A Nanobody Against a CheB Methylesterase Domain, Edit by Edit

The target is a CheB methylesterase domain-containing protein from Alphaproteobacteria, and the chain shown may be one domain of it. CheB enzymes are best known for removing methyl groups from bacterial chemotaxis receptors.

Target sequence: SPPIRPQVVAIGGSTGAPPALMSLFADLKGELEQAVLLTQHMPPTFTAMLAEQLERTGERPAAEARDGEPILPGRIYVAPGGWHMTVGRSGKVPVIRLNQEAPEHFCRPSVDPMLRSAAAVYGPGVLAVILTGMGADGAEGCRAVAEAGGRFVVQDEATSVVWGMPGAAARTGLAEAVLPLPQIAPWVRRACA

The binder is a nanobody, a single antibody domain that recognizes its target mainly through three loops, CDR1 to CDR3. Residues are numbered sequentially along each chain shown, not by an antibody scheme.

Starting binder: QVQLVESGGGLVQAGGSLRLSCAASGSTSNIYFTGWYRQAPGKQRELVAVIFEYGFTLYADSVEGRSTISSDNAKNTVYLQLSSLKPEDTAVYYCNALKENYSVDPGDDDYWGQGTQVTVSS

The two are predicted to dock like this:
């Protein structure tokens, strides 16, 4: 079937990902209409600082997500350090859910709970992006995204600081593309047009 | 194990500048970030600035534009340059390092220095 226009872009990263995120959002700069969900492996407080910097760089609203808030187009929702950020519903409206269930991959936030829950709510409307990071977080979530009819791309080895998380996602065999960092924004823009 | 030693604090007049140093020793490979926190009397400790491996930096709004965090890898030392100091910058400043990117309990990979006092007089 032809791909569905994404309703949400979900991004995961760890080691080396903050500068990759700055590059990505500098390239996208106000052109992406979809809501963005971001899980970056980061301690509490750092995630608020990251959100402030993303807002300046990407010239679009960005903040740590609050429990129960609606997921609206044009905004970046950053998982707060110390909490998993997932997608739920209030009635038919997709909303942020925060929880302190067990860490996954030694991390809270973890990318997998975000991606699993986004796939459950948005189905084929998810576009996931896995950036540089140590470990394998995000690979099982990307499988869930693909199984629900969504799509994902991963940062390539040459531009990753650590090709762990994107490599693990690539090894599922389900990634639509393995891309150097400068090519991710153009690809996302095209997929979301 | 990583040991962190802060230096460079002291008494300075408002409008002045200081450079704080955080020297790391021991098993310093794989430090994910080094950050500076501060704690004023009667207040909670707050993050001021952080430098990640590979040079990415983040700053709190309260010091944005008035501070620069940098590293000297040859000396295993991270610096926080503070300028245009205000009396509300008075605090004990602590260096913190994390070896692995664990976003929950810091465990054995979260290290703190003893702190250095900064006092800004009017």
């Amino acid at each position: 079937s032809p791909p569905i226009r994404p309703q949400v872009v979900a991004i995961g990263g760890s080691t080396g990902a903050p500068p990759a995120l700055m590059s990505l959002f500098a390239d996208l700069k106000g052109e992406l209409e979809q809501a963005v969900l971001l899980t970056q492996h980061m301690p509490p407080t750092f995630t608020a600082m990251l959100a402030e910097q993303l807002e300046r760089t990407g010239e679009r609203p960005a903040a740590e997500a609050r429990d129960g808030e609606p997921i609206l187009p044009g905004r970046i929702y950053v998982a707060p350090g110390g909490w998993h950020m997932t997608v739920g519903r209030s009635g038919k409206v997709p909303v942020i859910r925060l929880n302190q269930e067990a860490p996954e991959h030694f991390c809270r936030p973890s990318v997998d709970p975000m991606l699993r829950s986004a796939a459950a709510v948005y189905g084929p409307g998810v576009l996931a992006v896995i950036l540089t990071g140590m470990g394998a977080d995000g690979a099982e979530g990307c499988r869930a995204v693909a199984e629900a009819g969504g799509r994902f791309v991963v940062q390539d080895e040459a531009t990753s600081v650590v090709w762990g998380m994107p490599g693990a996602a690539a090894r599922t065999g389900l990634a639509e593309a393995v891309l150097p960092l400068p090519q991710i924004a153009p690809w996302v823009r095209r997929a979301c047009a | 194990q990583v040991q962190l030693v802060e230096s460079g604090g002291g008494l300075v007049q408002a409008g002045g500048s200081l450079r704080l140093s955080c020297a790391a020793s021991g098993s310093t490979s794989n430090i994910y970030f080094t950050g500076w926190y501060r704690q004023a009397p009667g207040k909670q400790r707050e993050l001021v600035a952080v430098i990640f491996e590979y040079g990415f930096t983040l700053y709190a709004d309260s010091v944005e534009g008035r501070s620069t965090i940098s590293s000297d890898n040859a000396k295993n030392t991270v610096y926080l340059q503070l300028s245009s100091l205000k009396p509300e910058d008075t605090a004990v400043y602590y260096c913190n390092a994390l070896k692995e990117n664990y976003s929950v309990d810091p465990g054995d990979d979260d290290y703190w220095g003893q702190g250095t006092q900064v006092t800004v007089s009017s």

The site is mostly greasy. The target's helices supply Pro18, Pro19, Met22, Phe46, Met49 and Leu50, with the polar Glu52, Gln53 and Arg56 nearby. Loops add Thr15, Gly16, His41, Met42, Pro43 and the stretch from Pro103 to Arg108. In the starting model, the binder's Phe33, Phe52, Phe56 and Leu58 cover much of the helical surface, while Asn101, Tyr102 and Val104 from CDR3 reach the loops. Everything here, structures and outcomes alike, is computed; nothing was measured in an assay. Each variant is compared with the parent, the best design so far.

The first variant has phenylalanine in place of Tyr54, glutamate in place of Tyr59 and aspartate in place of Ser103. Once these edits are made, the interaction with the target is predicted to be badly undermined, so the parent stays. In the parent, Tyr54 rests on the target's Val161, while Tyr59 and Ser103 only graze Met49 and Phe106. The variant has no trustworthy modelled pose. Two edits bring negative charge beside nonpolar target side chains, a likely reason for the loss.

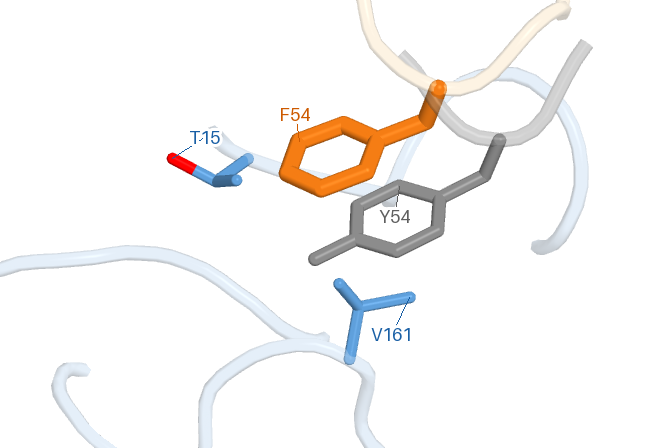
Phenylalanine in place of Tyr54, with the old side chain gray, the new one orange and the target's Thr15 and Val161 blue. Only one of the repeated predictions is pictured each time, with dashes for its possible hydrogen bonds; a bond that most other predictions lack is treated as absent in the text.

Here aspartate is in place of Asn30 and serine in place of Tyr102. This variant shows reduced predicted binding to the target, and neither edit is kept. Residue 30, in CDR1, has no steady target contact before or after. Tyr102, in CDR3, lies against the target's Phe106, and serine loses that contact. The missing aromatic surface probably matters, though the two edits were not separated.

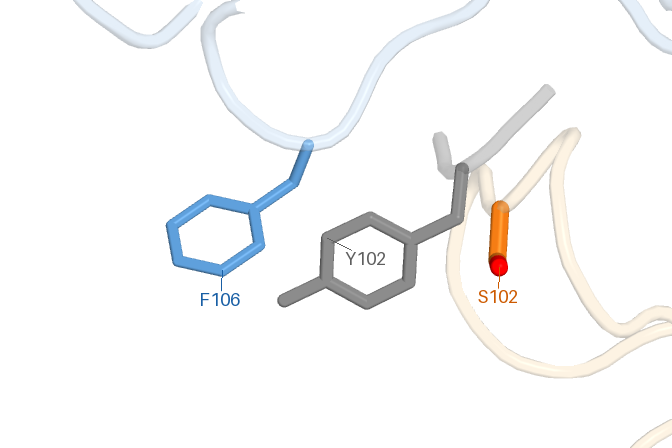
Serine in place of Tyr102, beside the target's Phe106.

The next variant carries three edits in CDR2: tyrosine in place of Phe56, leucine in place of Thr57 and arginine in place of Leu58. Applied to this binder, they are predicted to be strongly detrimental to binding the target, and the parent is unchanged. Phe56 sits on the target's Pro18, Pro19 and Met22, and Leu58 on Met49, Leu50 and Gln53. The variant's pose is too uncertain to read. Arginine's charge is probably a poor match for the greasy surface under Leu58.

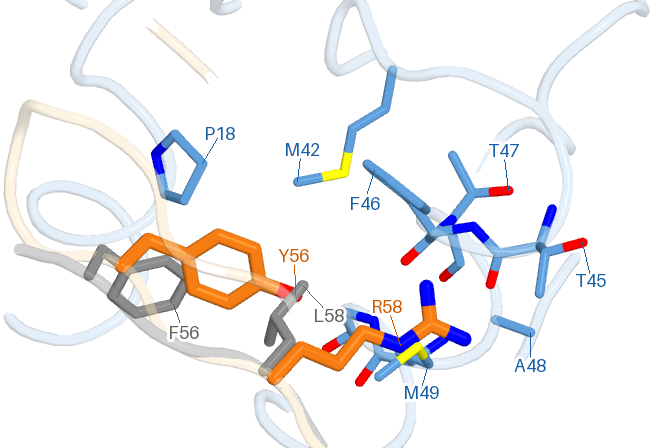
Tyrosine in place of Phe56 and arginine in place of Leu58, laid onto the parent's pose near the target's Pro18, Phe46, Met49 and Leu50.

CDR2 changes again, with aspartate in place of Glu53, tyrosine in place of Phe56 and phenylalanine in place of Tyr59. Once these edits are made, the interaction with the target is predicted to be severely undermined, and none is carried forward. Glu53 merely brushes the target's Thr15 and Tyr59 merely brushes Met49, whereas Phe56 covers the two prolines and Met22. Tyrosine adds a polar hydroxyl to that nonpolar contact, which may hurt, but with no dependable pose the cause stays open.

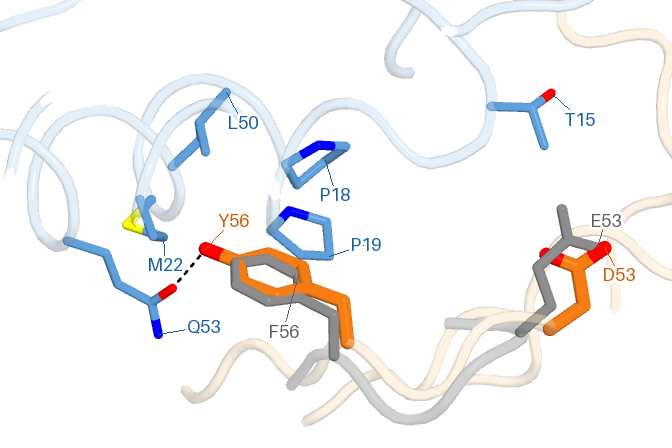
Tyrosine in place of Phe56 and aspartate in place of Glu53, near the target's Thr15, Pro18, Pro19 and Met22.

This variant has serine in place of Glu53, tyrosine in place of Asn101 and serine in place of Tyr102. It shows improved predicted binding to the target, and all three edits join the parent. Asn101 had hydrogen bonds to the target's Ser14 and to the backbone of His41. Tyr101 instead spreads over His41, Met42 and Pro43, and its side chain bonds to the backbone of Met42. Ser102 now bonds to the backbone of Phe106, and Tyr54 moves from Val161 to Gly16, Pro18 and Pro19. The same serine at 102 came with a loss earlier; here the new aromatic neighbor may make up for the lost tyrosine.

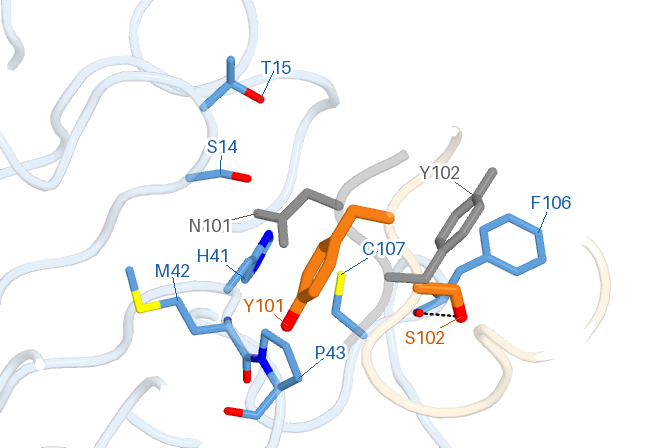
Tyrosine in place of Asn101 and serine in place of Tyr102, near the target's His41, Met42, Pro43 and Phe106.

Now tyrosine stands in place of both Phe52 and Leu58. Applied to this binder, the pair is predicted to be strongly detrimental to binding the target, so the parent stands. Phe52 touches the target's Met42 and Phe46, and Leu58 touches Phe46 and Met49. No reliable pose shows what replaces these contacts. Two added hydroxyls, and a bulkier side chain at 58, probably fit this close nonpolar surface poorly.

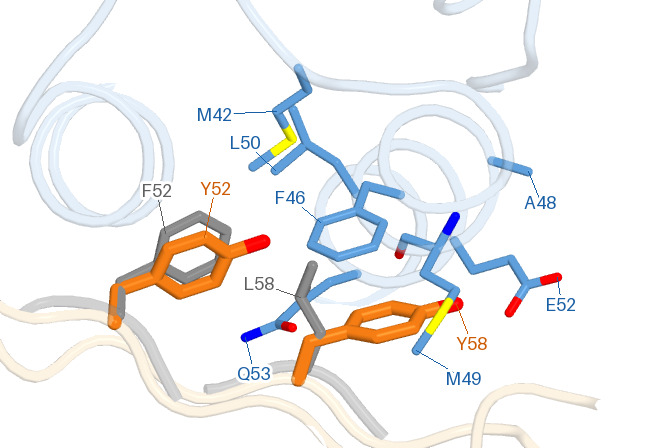
Tyrosine in place of Leu58 and of Phe52, laid onto the parent's pose near the target's Met42, Phe46 and Met49.

Another variant puts methionine in place of Phe33, aspartate in place of Ser102 and glutamine in place of Ser103. It shows much reduced predicted binding to the target, and the parent is kept. Met33 still covers the target's Phe46 and adds Pro43, and Gln103 keeps its side-chain bond to the backbone of Arg108. Asp102, however, loses the bond Ser102 made to the backbone of Phe106. The aspartate's charge may be unwelcome there, but so large a drop is not explained by the contacts alone.

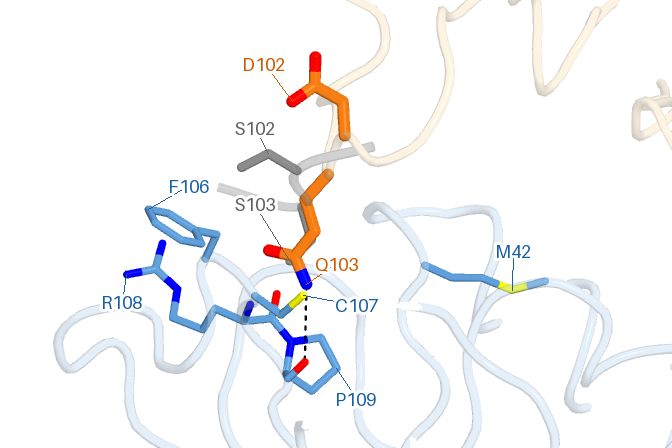
Glutamine in place of Ser103 and aspartate in place of Ser102, near the target's Phe106, Cys107 and Arg108.

Here the edits are tyrosine in place of Phe33, asparagine in place of Glu100 and serine in place of Pro106. Once they are made, the interaction with the target is predicted to be strengthened, and all three are carried forward. Tyr33 stays against the target's Phe46, as Phe33 did. Residues 100 and 106, in CDR3, touch nothing steadily in either model. The backbone of Thr57 gains a hydrogen bond to the target's Gln53, but the contacts do not show which edit helps.

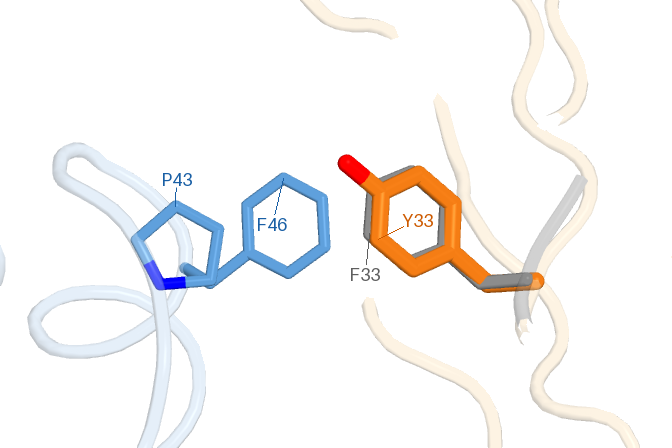
Tyrosine in place of Phe33, near the target's Pro43 and Phe46.

This variant has serine in place of Phe52 and phenylalanine in place of Tyr54. Applied to this binder, the two edits are predicted to be strongly detrimental to binding the target, and the parent remains. Ser52 has no steady contact where Phe52 covered the target's Met42 and Phe46. Phe54 keeps Thr15 but trades Gly16, Pro18 and Pro19 for Val161, as the whole pose shifts. Serine is probably too small and polar to fill the place of Phe52.

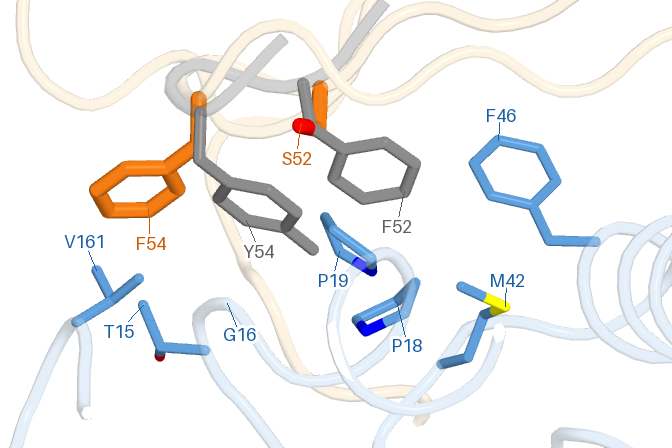
Phenylalanine in place of Tyr54 and serine in place of Phe52, near the target's Pro18, Pro19, Met42 and Phe46.

Methionine is now in place of Phe56, asparagine in place of Thr57 and valine in place of Tyr101. The variant shows much reduced predicted binding to the target, and the parent does not change. Phe56 now reaches the target's Leu50 and Gln53 as well as Pro18, Pro19 and Met22, and Tyr101 covers His41, Met42 and Pro43. The pose is unclear, but losing two aromatic rings at once is a plausible cause.

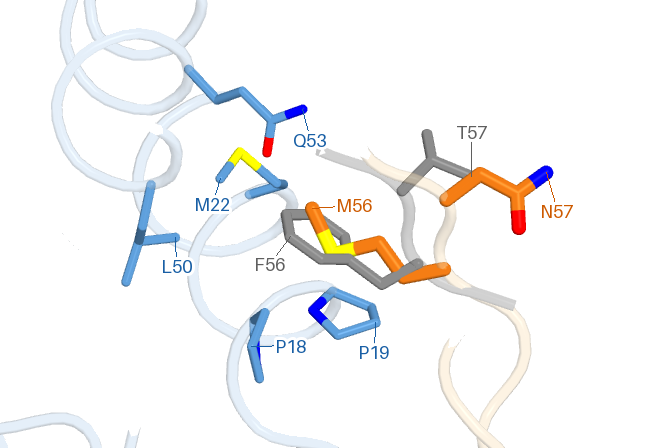
Methionine in place of Phe56 and asparagine in place of Thr57, near the target's Pro18, Pro19, Met22 and Gln53.

The following edits are phenylalanine in place of Tyr33, leucine in place of Phe56 and serine in place of Leu58. Once they are made, the interaction with the target is predicted to be heavily undermined, and none is kept. Leu58 covers the target's Met42, Phe46, Met49 and Leu50, a broad greasy contact that small, polar serine is unlikely to replace. The model offers no firm pose, so the shares of the other two edits are unknown.

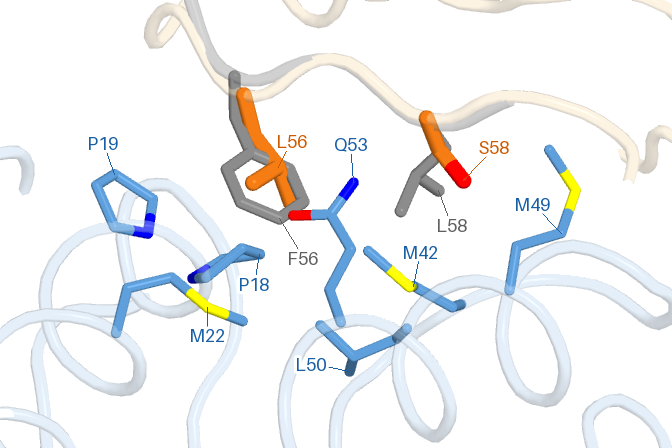
Leucine in place of Phe56 and serine in place of Leu58, laid onto the parent's pose near the target's Pro18, Met22, Met49 and Leu50.

All three loops change here: glutamine in place of Tyr32, asparagine in place of Thr57 and lysine in place of Tyr101. Applied to this binder, these edits are predicted to be strongly detrimental to binding the target, so the parent holds. Gln32 gives up Tyr32's contact with the target's Thr15, and Asn57 loses the backbone bond to Gln53. Lys101 only skims His41, leaving Met42 and Pro43. A flexible, charged lysine probably suits that nonpolar pair less well than an aromatic ring.

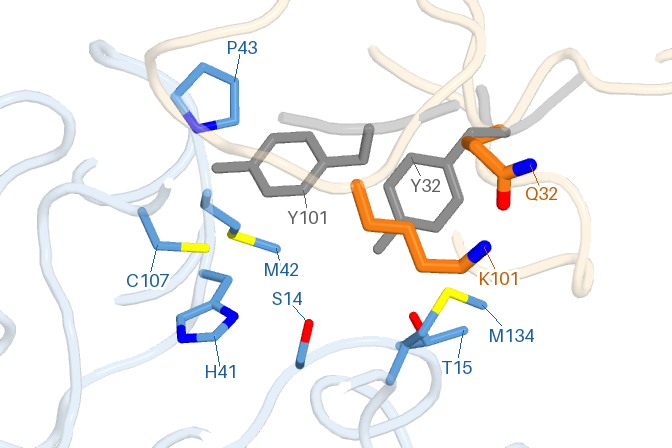
Lysine in place of Tyr101 and glutamine in place of Tyr32, near the target's Thr15, His41, Met42 and Pro43.

In this variant isoleucine is in place of Phe52, valine in place of Tyr54 and leucine in place of Tyr59. It shows much reduced predicted binding to the target, and the parent stays as it was. Ile52 has only slight contact with the target's Pro18 and Met42, and Val54 loses Thr15, Gly16 and both prolines. The backbone of Leu59 gains a bond to Arg56, yet the pose shifts. The smaller side chains at 52 and 54 probably cover too little surface.

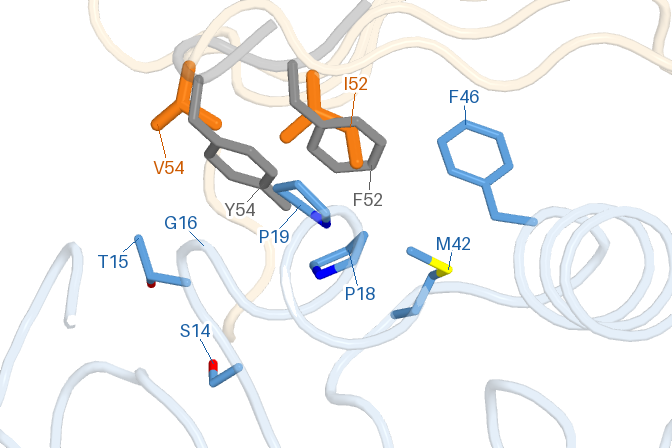
Valine in place of Tyr54 and isoleucine in place of Phe52, near the target's Thr15, Pro18, Pro19 and Met42.

Asparagine now replaces both Tyr33 and Leu58, with tryptophan in place of Ser102. Once these edits are made, the interaction with the target is predicted to be undermined, and the parent is retained. Asn58 bonds to the target's Glu52 but keeps only Met49 of its greasy contacts. Trp102 covers His41, Met42 and Pro43 but gives up the bond to the backbone of Phe106. One new polar bond at 58 may not repay the lost nonpolar cover.

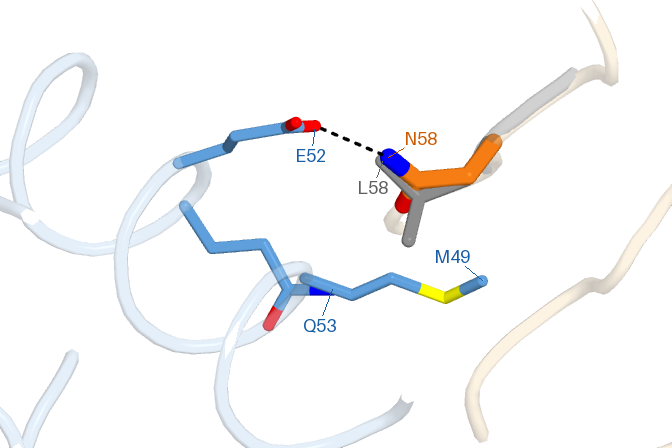
Asparagine in place of Leu58, with the parent laid onto the variant's pose near the target's Met49, Glu52 and Gln53.

Glycine is in place of Phe56, isoleucine in place of Tyr59 and arginine in place of Ser103. Applied to this binder, the three edits are predicted to be strongly detrimental to binding the target, and none enters the parent. Phe56 covers five target residues from Pro18 to Gln53, and glycine has no side chain to do so. Ser103 bonds to the backbones of Phe106, Cys107 and Arg108. Arginine there would sit near the target's own Arg108, so repulsion may add to the loss, though the pose is too doubtful to confirm it.

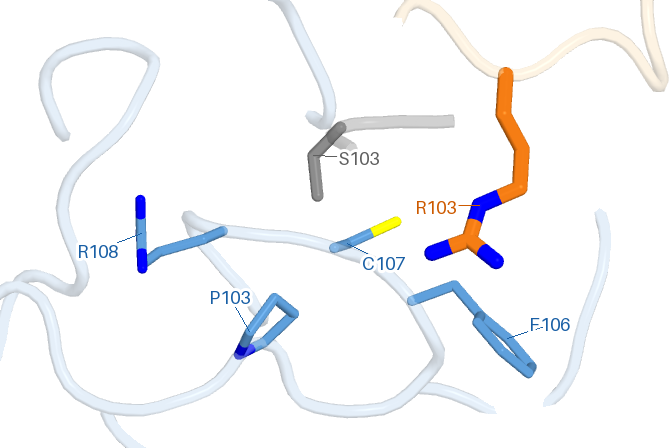
Arginine in place of Ser103, laid onto the parent's pose near the target's Phe106, Cys107 and Arg108.

Two CDR3 edits come together here, aspartate in place of Leu98 and glycine in place of Ser103. The variant shows improved predicted binding to the target, and both edits join the parent. Residue 98 has no steady target contact before or after. Gly103 gives up serine's hydrogen bonds and keeps only light touches, while Tyr101 leaves His41, Met42 and Pro43 for the target's Met134, and Ser102 and Val104 both gain Cys107. Glycine's small size may let the loop resettle, but the contacts do not clearly account for the gain or divide it between the edits.

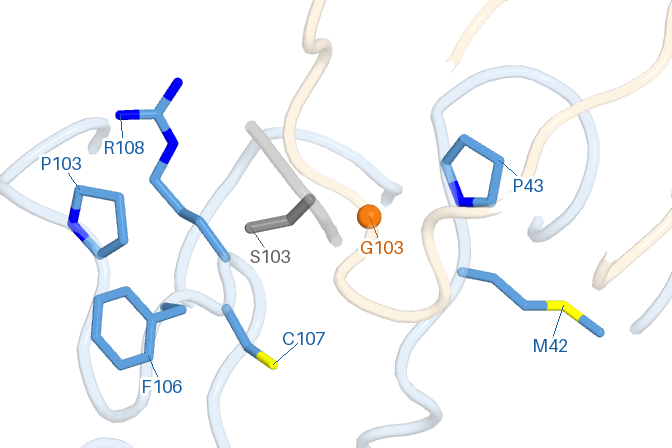
Glycine in place of Ser103, near the target's Met42, Pro43, Phe106 and Arg108.

This variant has leucine in place of Phe52, alanine in place of Thr57 and methionine in place of Val104. Once these edits are made, the interaction with the target is predicted to be undermined, and the parent is unchanged. Leu52 only lightly meets the target's Pro18, Met42 and Phe46, and Ala57 loses the backbone bond to Gln53. Met104 keeps Pro103 and Arg108 but drops Cys107. Three new hydrogen bonds elsewhere do not offset this in the prediction; the lost aromatic ring at 52 is one likely reason.

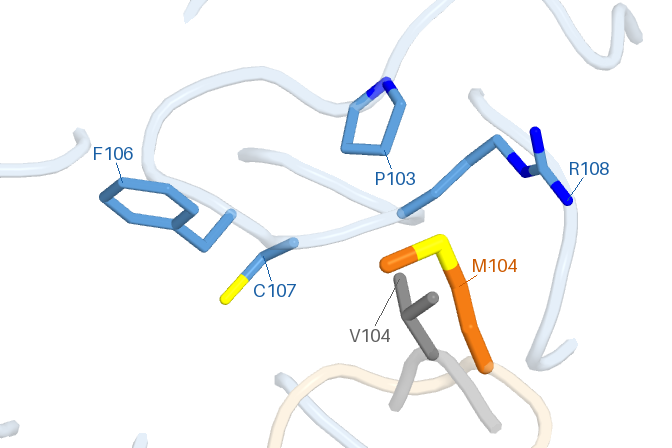
Methionine in place of Val104, near the target's Pro103, Phe106, Cys107 and Arg108.

The best design is therefore the parent with aspartate at 98 and glycine at 103, added to the six edits kept before them. It is predicted to bind far better than the starting binder, and its modelled interface is confident.

Best design: QVQLVESGGGLVQAGGSLRLSCAASGSTSNIYYTGWYRQAPGKQRELVAVIFSYGFTLYADSVEGRSTISSDNAKNTVYLQLSSLKPEDTAVYYCNADKNYSGVDSGDDDYWGQGTQVTVSS

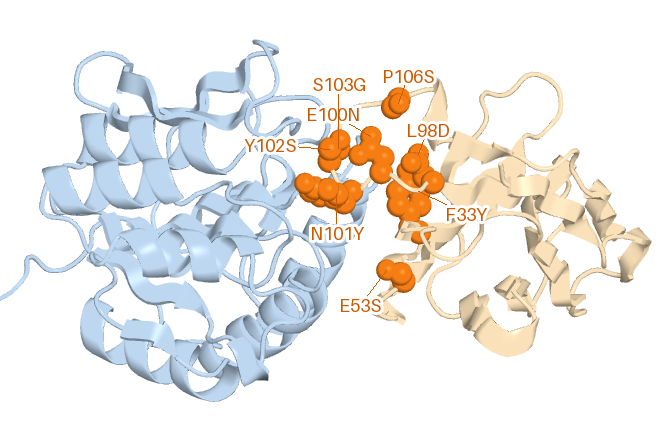
The whole complex, with the target pale blue, the binder pale orange and the side chains that differ from the starting binder shown as orange spheres.

What the predictions favor on this target is a broad, greasy and largely aromatic CDR2. Phe52 belongs over Met42 and Phe46, Phe56 over Pro18, Pro19, Met22 and Leu50, and Leu58 over Met42, Phe46, Met49 and Leu50. Every replacement tried at these three positions, whether smaller, polar, charged or simply another nonpolar side chain, came in a losing variant. Tyr54, beside Thr15, Gly16 and the two prolines, also looks best left alone. None of these edits was tested by itself, so the cost of each remains uncertain.

In CDR1, tyrosine at 33 sits well on Phe46 and arrived with a gain, though in company. In CDR3, the predictions favor an aromatic tyrosine at 101, a small serine at 102 that can bond to the backbone of Phe106, glycine at 103, and valine at 104 against Pro103, Cys107 and Arg108. Larger or charged replacements at 102 and 103 appeared only in losing variants. The kept edits at 53, 98, 100 and 106 make no steady target contact, so their contribution is unresolved.

The things to avoid are charge set against the greasy surface, small or polar side chains in place of Phe52, Phe56 or Leu58, and trading broad nonpolar cover for a single new hydrogen bond.